Fitting an antibody to a bacterial phosphotyrosine protein phosphatase

A tryptophan sits on a helix of our target, a bacterial phosphotyrosine protein phosphatase, offering a broad aromatic face to whatever approaches. Our binder is an antibody Fv, and we follow it step by step, comparing each variant with the template, the best design so far. The structures and binding effects are all model predictions, so experiments might tell a different story.

Here is the target: MFVCSHNRARSPTAAWVFAQLPDTETKSAGLSEYAVNRLTPELIAWAEVVFVMERAQKSKLIKLFGTMAAGKRIVVLGVRDEYECMDPGLISLLEAKSAPWRPPPRTA

And here is the starting antibody: VH: QVQLQQSGPGLVKPSQTLSLTCTVAGGSVSSRNYYWSWIRQPAGKGLEWIGRILNPGYTNYNPSLKSRVTISVDTSKNQFSLRLSSVTAEDTAVYYCARSFALRGRAPNGMDVWGKGTTVTVSS VL: AIRMTQSPSSLSASVGDRVTITCQASQDVFMPLNWYQQKPGKAPKLLIYVAKKLQTGVPSRFSGSGFGTDFTFTISSLQPEDIATYYCQQVFSLPLTFGQGTKLEIK

Structure prediction before any mutation:
Amino acid sequence: MFVCSHNRARSPTAAWVFAQLPDTETKSAGLSEYAVNRLTPELIAWAEVVFVMERAQKSKLIKLFGTMAAGKRIVVLGVRDEYECMDPGLISLLEAKSAPWRPPPRTA
Amino acid sequence: QVQLQQSGPGLVKPSQTLSLTCTVAGGSVSSRNYYWSWIRQPAGKGLEWIGRILNPGYTNYNPSLKSRVTISVDTSKNQFSLRLSSVTAEDTAVYYCARSFALRGRAPNGMDVWGKGTTVTVSS
Amino acid sequence: AIRMTQSPSSLSASVGDRVTITCQASQDVFMPLNWYQQKPGKAPKLLIYVAKKLQTGVPSRFSGSGFGTDFTFTISSLQPEDIATYYCQQVFSLPLTFGQGTKLEIK
């Protein structure tokens, strides 16, 4: 599960990066009430891991969803809101930041 | 400038294995920047994605075909191939090979180069 | 698998008309959506990728828009050579899936 503020750039792009992996289901949402797909308790329950783009989003997620969020593994990727959706620079950054949670490439 | 040249038999008997080959001209099948894909289209119907391969041997298959499909690369001949086992009349279609950009800091891609297609009929 | 539904299934228009085709995904695909043109007996040709970007060598009368589940493909002024079947394709998640196609004919 990938979460940013408005669900227009960072979280959809991250979801796409992970959706290319075999046997991996991804969803994305936003914390703003104006988000394209607003984060819900059902989406949190569905997720094995929740990725947020900034530390402040982790704090807001926990504040809004309480114990449901506190019991989840929440990872902060450290990606600022500086890109449009599917920007090559954003894709490269998300690939780099998410590498510990993706299988390594089989060859170069 | 890159071209995809298709070859393989147009007639296959039921229960046999369909084998098609696509030769890359003006580029390299071992380029890590591209997926090499197979797509099929039954007569008068829509397109179905079969699967893709990233050299060296990273593959993704349509779950509807996964147990029957193998996609492979032969770097010495600059080719990639489709094998579809246990064919039935439902596998009768035009088969296309195609190229698209792989995930490596690139914008998500369309299939920008296609082969001309191979008409395959499964008939006893 | 994400189902892609195109509207209309077929369409007749006159040369010079503005033509619009829509594509709807059963789930969010956000932006990784392509449009292809297929002429009878030919392989598909990529026109639009990432919902709105024009492929190199494609005439500027073709355009695309949309985000999320609802996408639009437009021909601003229909030409005789634009007779074809048009397909959308999502490349957001595996398996990659195409719409059922829209057959465009000249009146």

H: marks the heavy chain, L: the light chain, and residues without a prefix belong to the target. Numbering runs sequentially along each chain. The tryptophan is W16, and at the outset H:L103 and H:P108 in CDR-H3, L:P32 in CDR-L1 and L:F92 in CDR-L3 gather around it.

If the binder is first given H:L103M/H:A107I/L:F30Y, it is predicted to bind about the same. The tyrosine keeps the contact with P12 and adds hydrogen bonds to S28, while H:I107 reaches P88. But the methionine gives up the leucine's hold on W16, V17 and Q20. Gains and losses may cancel, and we keep the starting template.

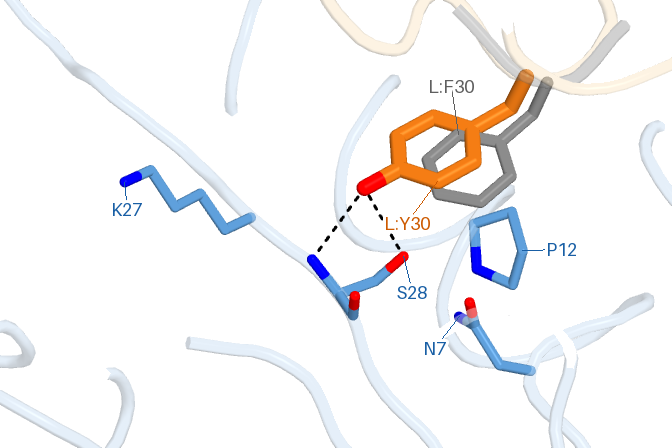
L:F30Y is shown near N7, P12, K27 and S28, with the old side chain gray, the new one orange and target residues blue. Throughout, dashed lines are the polar contacts of just the one model drawn; the description keeps to bonds found in a majority of the models.

When we put in L:D28I/L:V91H/L:L96F, predicted affinity rises. In CDR-L1, an aspartate that only brushes N37 becomes an isoleucine resting on V36, a sensible nonpolar match. In CDR-L3, L:H91 keeps the backbone hydrogen bond to W16, and L:F96 makes no lasting contact. We cannot divide the credit, and all three enter the template.

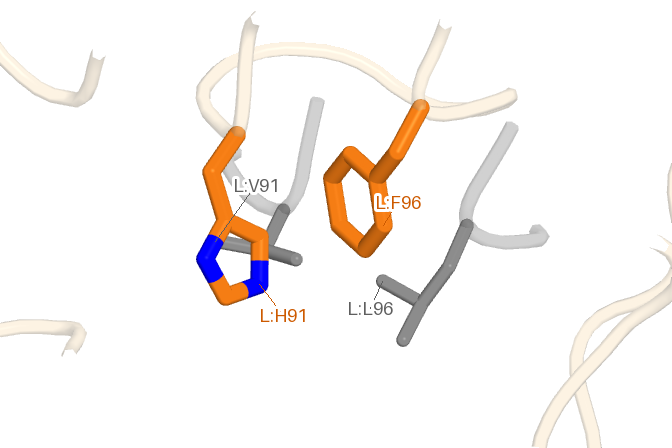
L:V91H and L:L96F are shown, with no target residue close enough to draw.

Once H:Y35H/L:I28V/L:F30P is adopted, the binder is expected to bind far more loosely, and it has no reliable placement on the target. In the template, H:Y35 in CDR-H1 hydrogen-bonds to Q20, L:I28 meets V36, and L:F30 lies against N7, P12 and V36. Every replacement is smaller, so lost reach is a plausible cause. We discard the set.

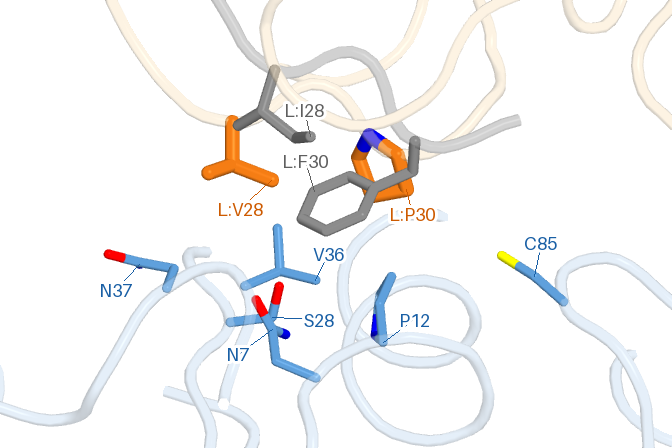
L:F30P and L:I28V are shown near N7, P12, S28, V36, N37 and C85.

If the binder is given L:F30W alone, it is predicted to bind better. The tryptophan keeps the phenylalanine's contacts with N7, P12 and V36, and adds hydrogen bonding to N7, including its backbone. An indole offers both a wide ring and an NH donor, which seems to suit this partly polar patch. We carry it forward.

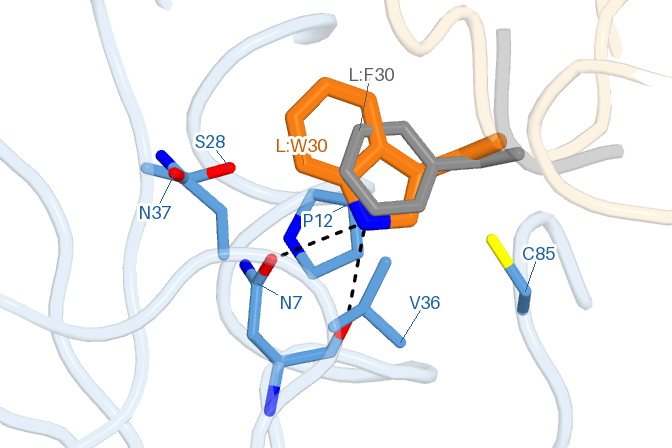
L:F30W is shown near N7, P12, S28, V36, N37 and C85.

When we introduce H:R32G/H:A107G/L:S93P, computed affinity goes up. None of these positions grips the target before or after, and H:G107 merely grazes W16 and I91. Elsewhere L:F92 gains A15 and A19, and the framework residue L:F67 gains V36, although backbone hydrogen bonds to E95 and W16 disappear. Glycine and proline change a backbone's preferences, so the loops may be settling differently. This becomes the template.

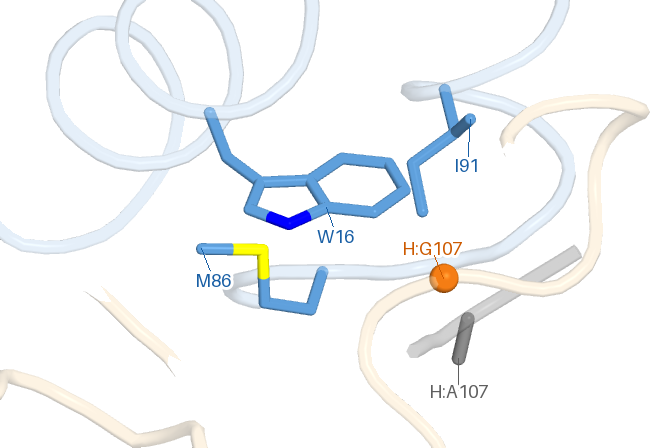
H:A107G is shown near W16, M86 and I91.

With H:R104K adopted, the modelled binding is looser. The arginine in CDR-H3 only skims E95, whereas the lysine makes a backbone hydrogen bond to it. Next door, though, H:L103 loses W16 and V17. Keeping the charge is apparently not enough when the neighbor's packing suffers, and we keep the arginine.

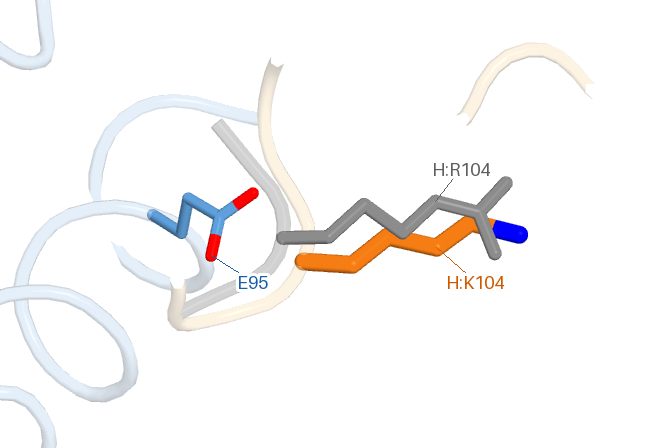
H:R104K is shown beside E95.

Give the binder H:Y35S/H:Y58F/L:F92Y, and it is expected to bind far worse, with no dependable pose emerging. The serine shortens a side chain that reaches Q20. H:Y58, which sits against P22 from CDR-H2, loses its hydroxyl, and L:F92 acquires one beside the largely nonpolar A15, W16 and A19. Any of these could be responsible, and the template stands.

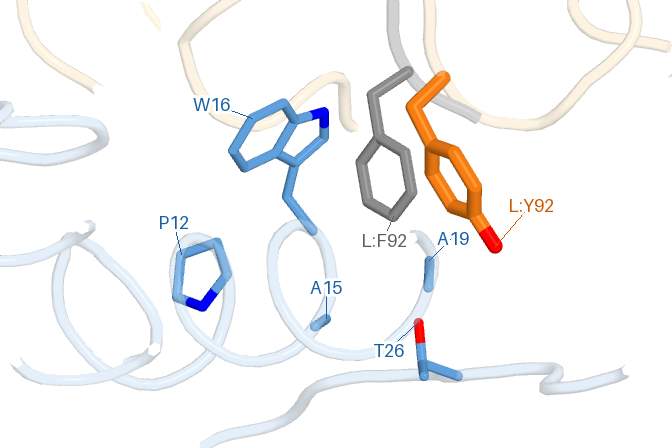
L:F92Y is laid onto the earlier design's pose, near P12, A15, W16, A19 and T26.

When we put in H:R52L/H:L103I/H:G105T, predicted affinity falls sharply, and the binder's position becomes uncertain. In the template, H:R52 is marginal at Q20 and H:G105 has no stable contact, but H:L103 spans W16, V17, Q20 and E95. Isoleucine and threonine both branch close to the backbone, which may disturb CDR-H3. We keep none of them.

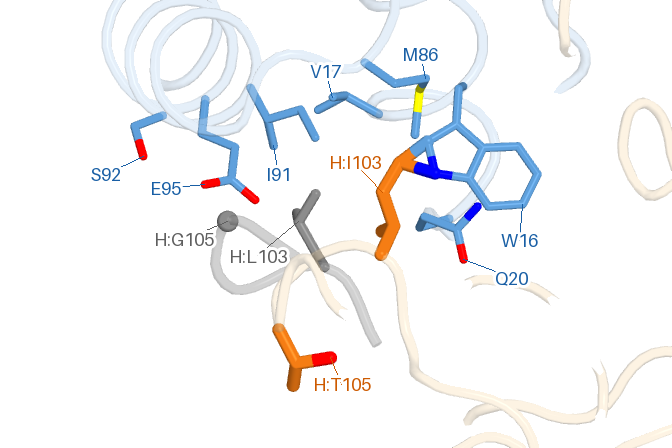
H:L103I and H:G105T are shown near W16, V17, Q20, M86, I91, S92 and E95.

Once H:G105M is adopted on its own, the binder is expected to hold far more loosely, again without a trustworthy pose. The glycine has no lasting contact in this template, so lost contacts cannot explain it. Perhaps the loop needs a backbone shape that glycine allows, or there is no room for a side chain. The glycine stays.

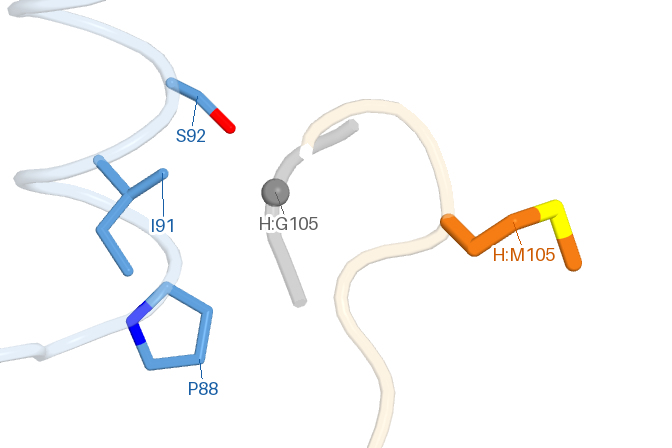
H:G105M is laid onto the earlier design's pose, near P88, I91 and S92.

If the binder is given H:P108L, it is predicted to bind much worse. The proline nestles against W16 and M86, while the leucine holds neither. H:N109 and L:P32 pick up W16, evidently without making up the loss. The proline's ring probably supplies both a snug surface and a fixed bend, so we retain it.

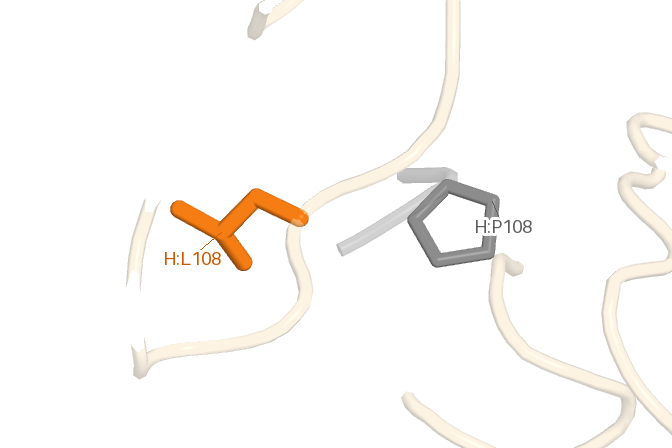
H:P108L is shown with the old binder laid onto the new pose and no target residue close enough to draw.

When we introduce H:Y35K/H:P56Q/H:R104I, computed affinity drops steeply. The lysine still hydrogen-bonds to Q20, and the glutamine gives up only a faint touch on A108. H:I104 now lies against W16, M86 and I91, but H:P108 loses W16 and M86, and L:P32 loses M86. The new packing may be displacing a better arrangement, and we leave the template alone.

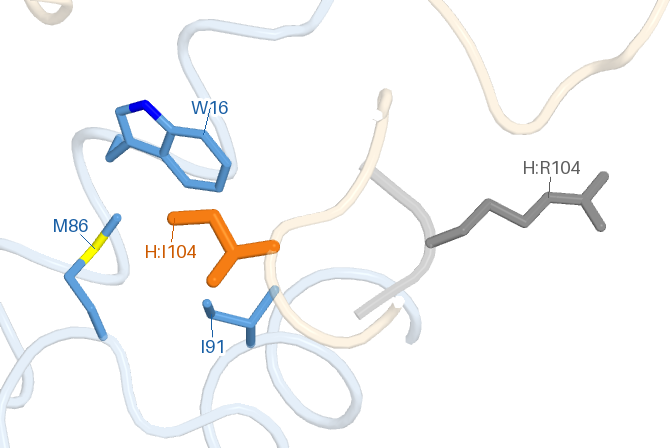
H:R104I is shown near W16, M86 and I91, with the old binder laid onto the new pose.

With H:R104K/H:G105L adopted, the modelled binding is far looser. The lysine, like the arginine, just grazes E95, the leucine finds no partner, and H:Y35 loses its hydrogen bond to Q20. The fall is larger than with the lysine alone, which again suggests that H:G105 tolerates a side chain poorly. We set the pair aside.

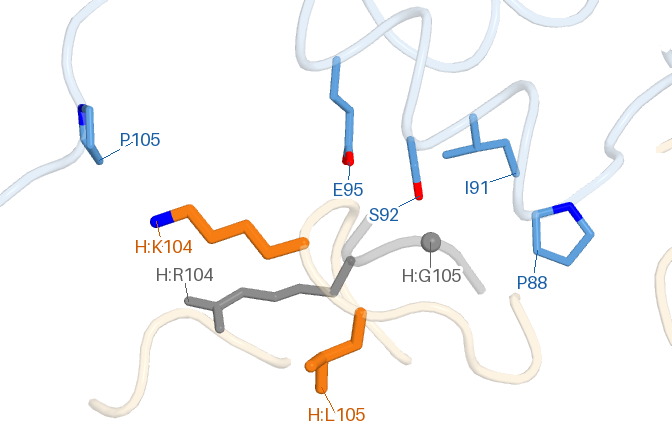
H:R104K and H:G105L are shown near P88, I91, S92, E95 and P105.

Give the binder L:F92A, and it is expected to bind far worse. The phenylalanine covers A15, W16 and A19, while alanine scarcely reaches W16, and the bond from H:Y35 to Q20 goes too. The small alanines on this helix presumably leave room that a large ring fills well. We keep the phenylalanine.

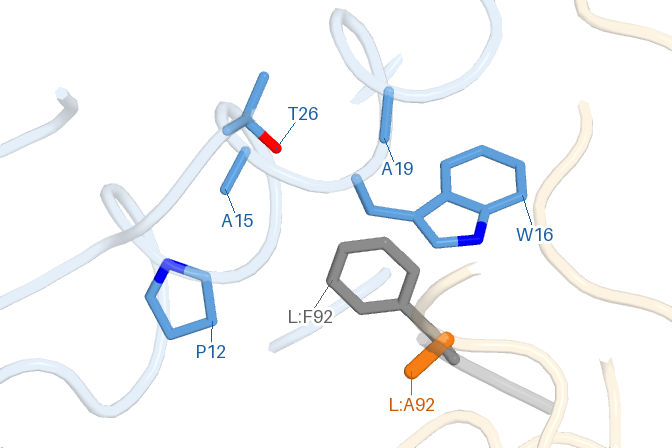
L:F92A is shown near P12, A15, W16, A19 and T26.

When we put in L:V29I/L:K53N, predicted affinity rises. Position L:29 has no persistent contact either way, and in CDR-L2 the asparagine drops the lysine's glancing approach to M86 and P88. Meanwhile L:W30 regains V36, and H:G105 recovers its backbone hydrogen bond to E95. The benefit looks indirect, and both replacements join the template.

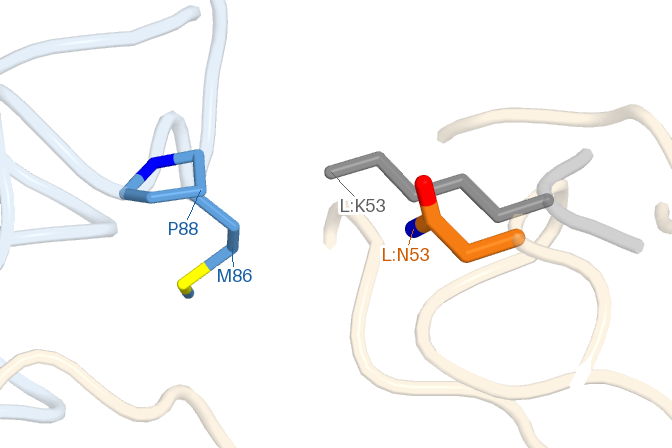
L:K53N is shown near M86 and P88.

Once L:P32I is adopted, the binder is expected to bind much as before. Isoleucine leans on M86 just as proline does, though L:W30 slips off V36. Either nonpolar side chain seems to serve here, and with nothing gained we stay with proline.

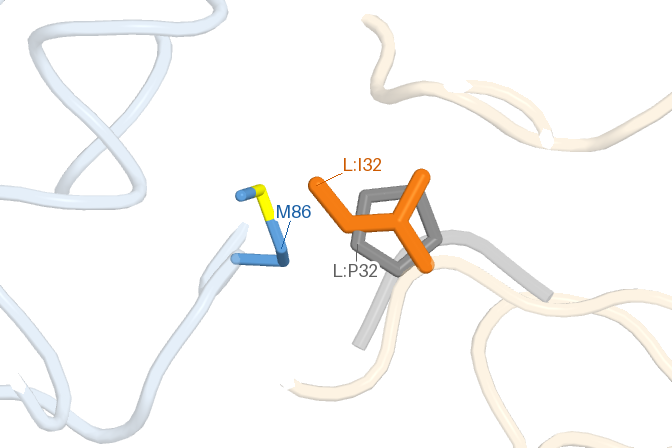
L:P32I is shown beside M86.

If the binder is given H:R106V/H:G107Q/L:W30V, it is predicted to bind far worse. Position H:106 remains peripheral, and the glutamine gains packing against M86 and P88 and a hydrogen bond to the M86 backbone. But L:V30 keeps only P12, losing V36 and the bonds to N7, and H:L103 leaves W16 and E95. Those losses plausibly outweigh the gains, and we decline the set.

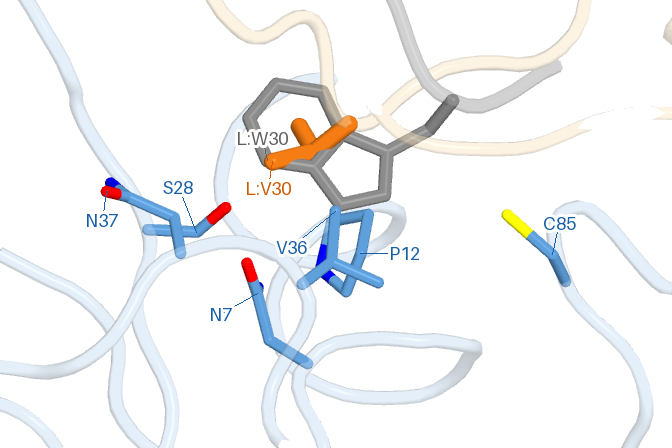
L:W30V is shown near N7, P12, S28, V36, N37 and C85.

Our best design is therefore the template carrying H:R32G/H:A107G and L:D28I/L:V29I/L:F30W/L:K53N/L:V91H/L:S93P/L:L96F. It is predicted to bind far better than the start, with a confidently modelled interface.

Here is its sequence: VH: QVQLQQSGPGLVKPSQTLSLTCTVAGGSVSSGNYYWSWIRQPAGKGLEWIGRILNPGYTNYNPSLKSRVTISVDTSKNQFSLRLSSVTAEDTAVYYCARSFALRGRGPNGMDVWGKGTTVTVSS VL: AIRMTQSPSSLSASVGDRVTITCQASQIIWMPLNWYQQKPGKAPKLLIYVAKNLQTGVPSRFSGSGFGTDFTFTISSLQPEDIATYYCQQHFPLPFTFGQGTKLEIK

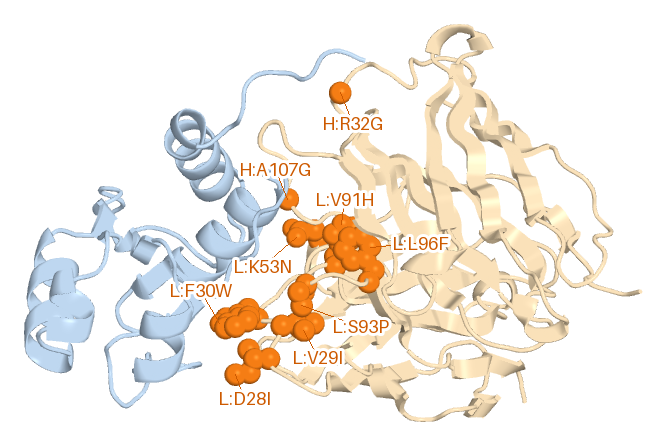
The whole final complex has the target in pale blue, the binder in pale orange and the side chains that differ from the start as orange spheres.

So what does this target want? The predictions favor close nonpolar packing around W16, with leucine at H:103, proline at H:108 and a large ring, phenylalanine, at L:92. Single replacements support the last two directly, while the case for the leucine rests on its contacts and on combined changes. At the N7, P12 and V36 patch they favor tryptophan at L:30, which both packs and hydrogen-bonds, with the nonpolar L:I28 and L:F67 alongside. M86 accepts proline or isoleucine at L:32.

Around that core, the modelled interface has H:Y35 and H:Y58 hydrogen-bonding to Q20, the backbone of H:R104 and H:G105 meeting E95, and L:K52 forming a salt bridge with E84. The predictions favor keeping arginine at H:104 and glycine at H:105. They argue against shrinking the aromatic anchors, adding bulk at H:105, or accepting a new contact at the price of the packing on W16.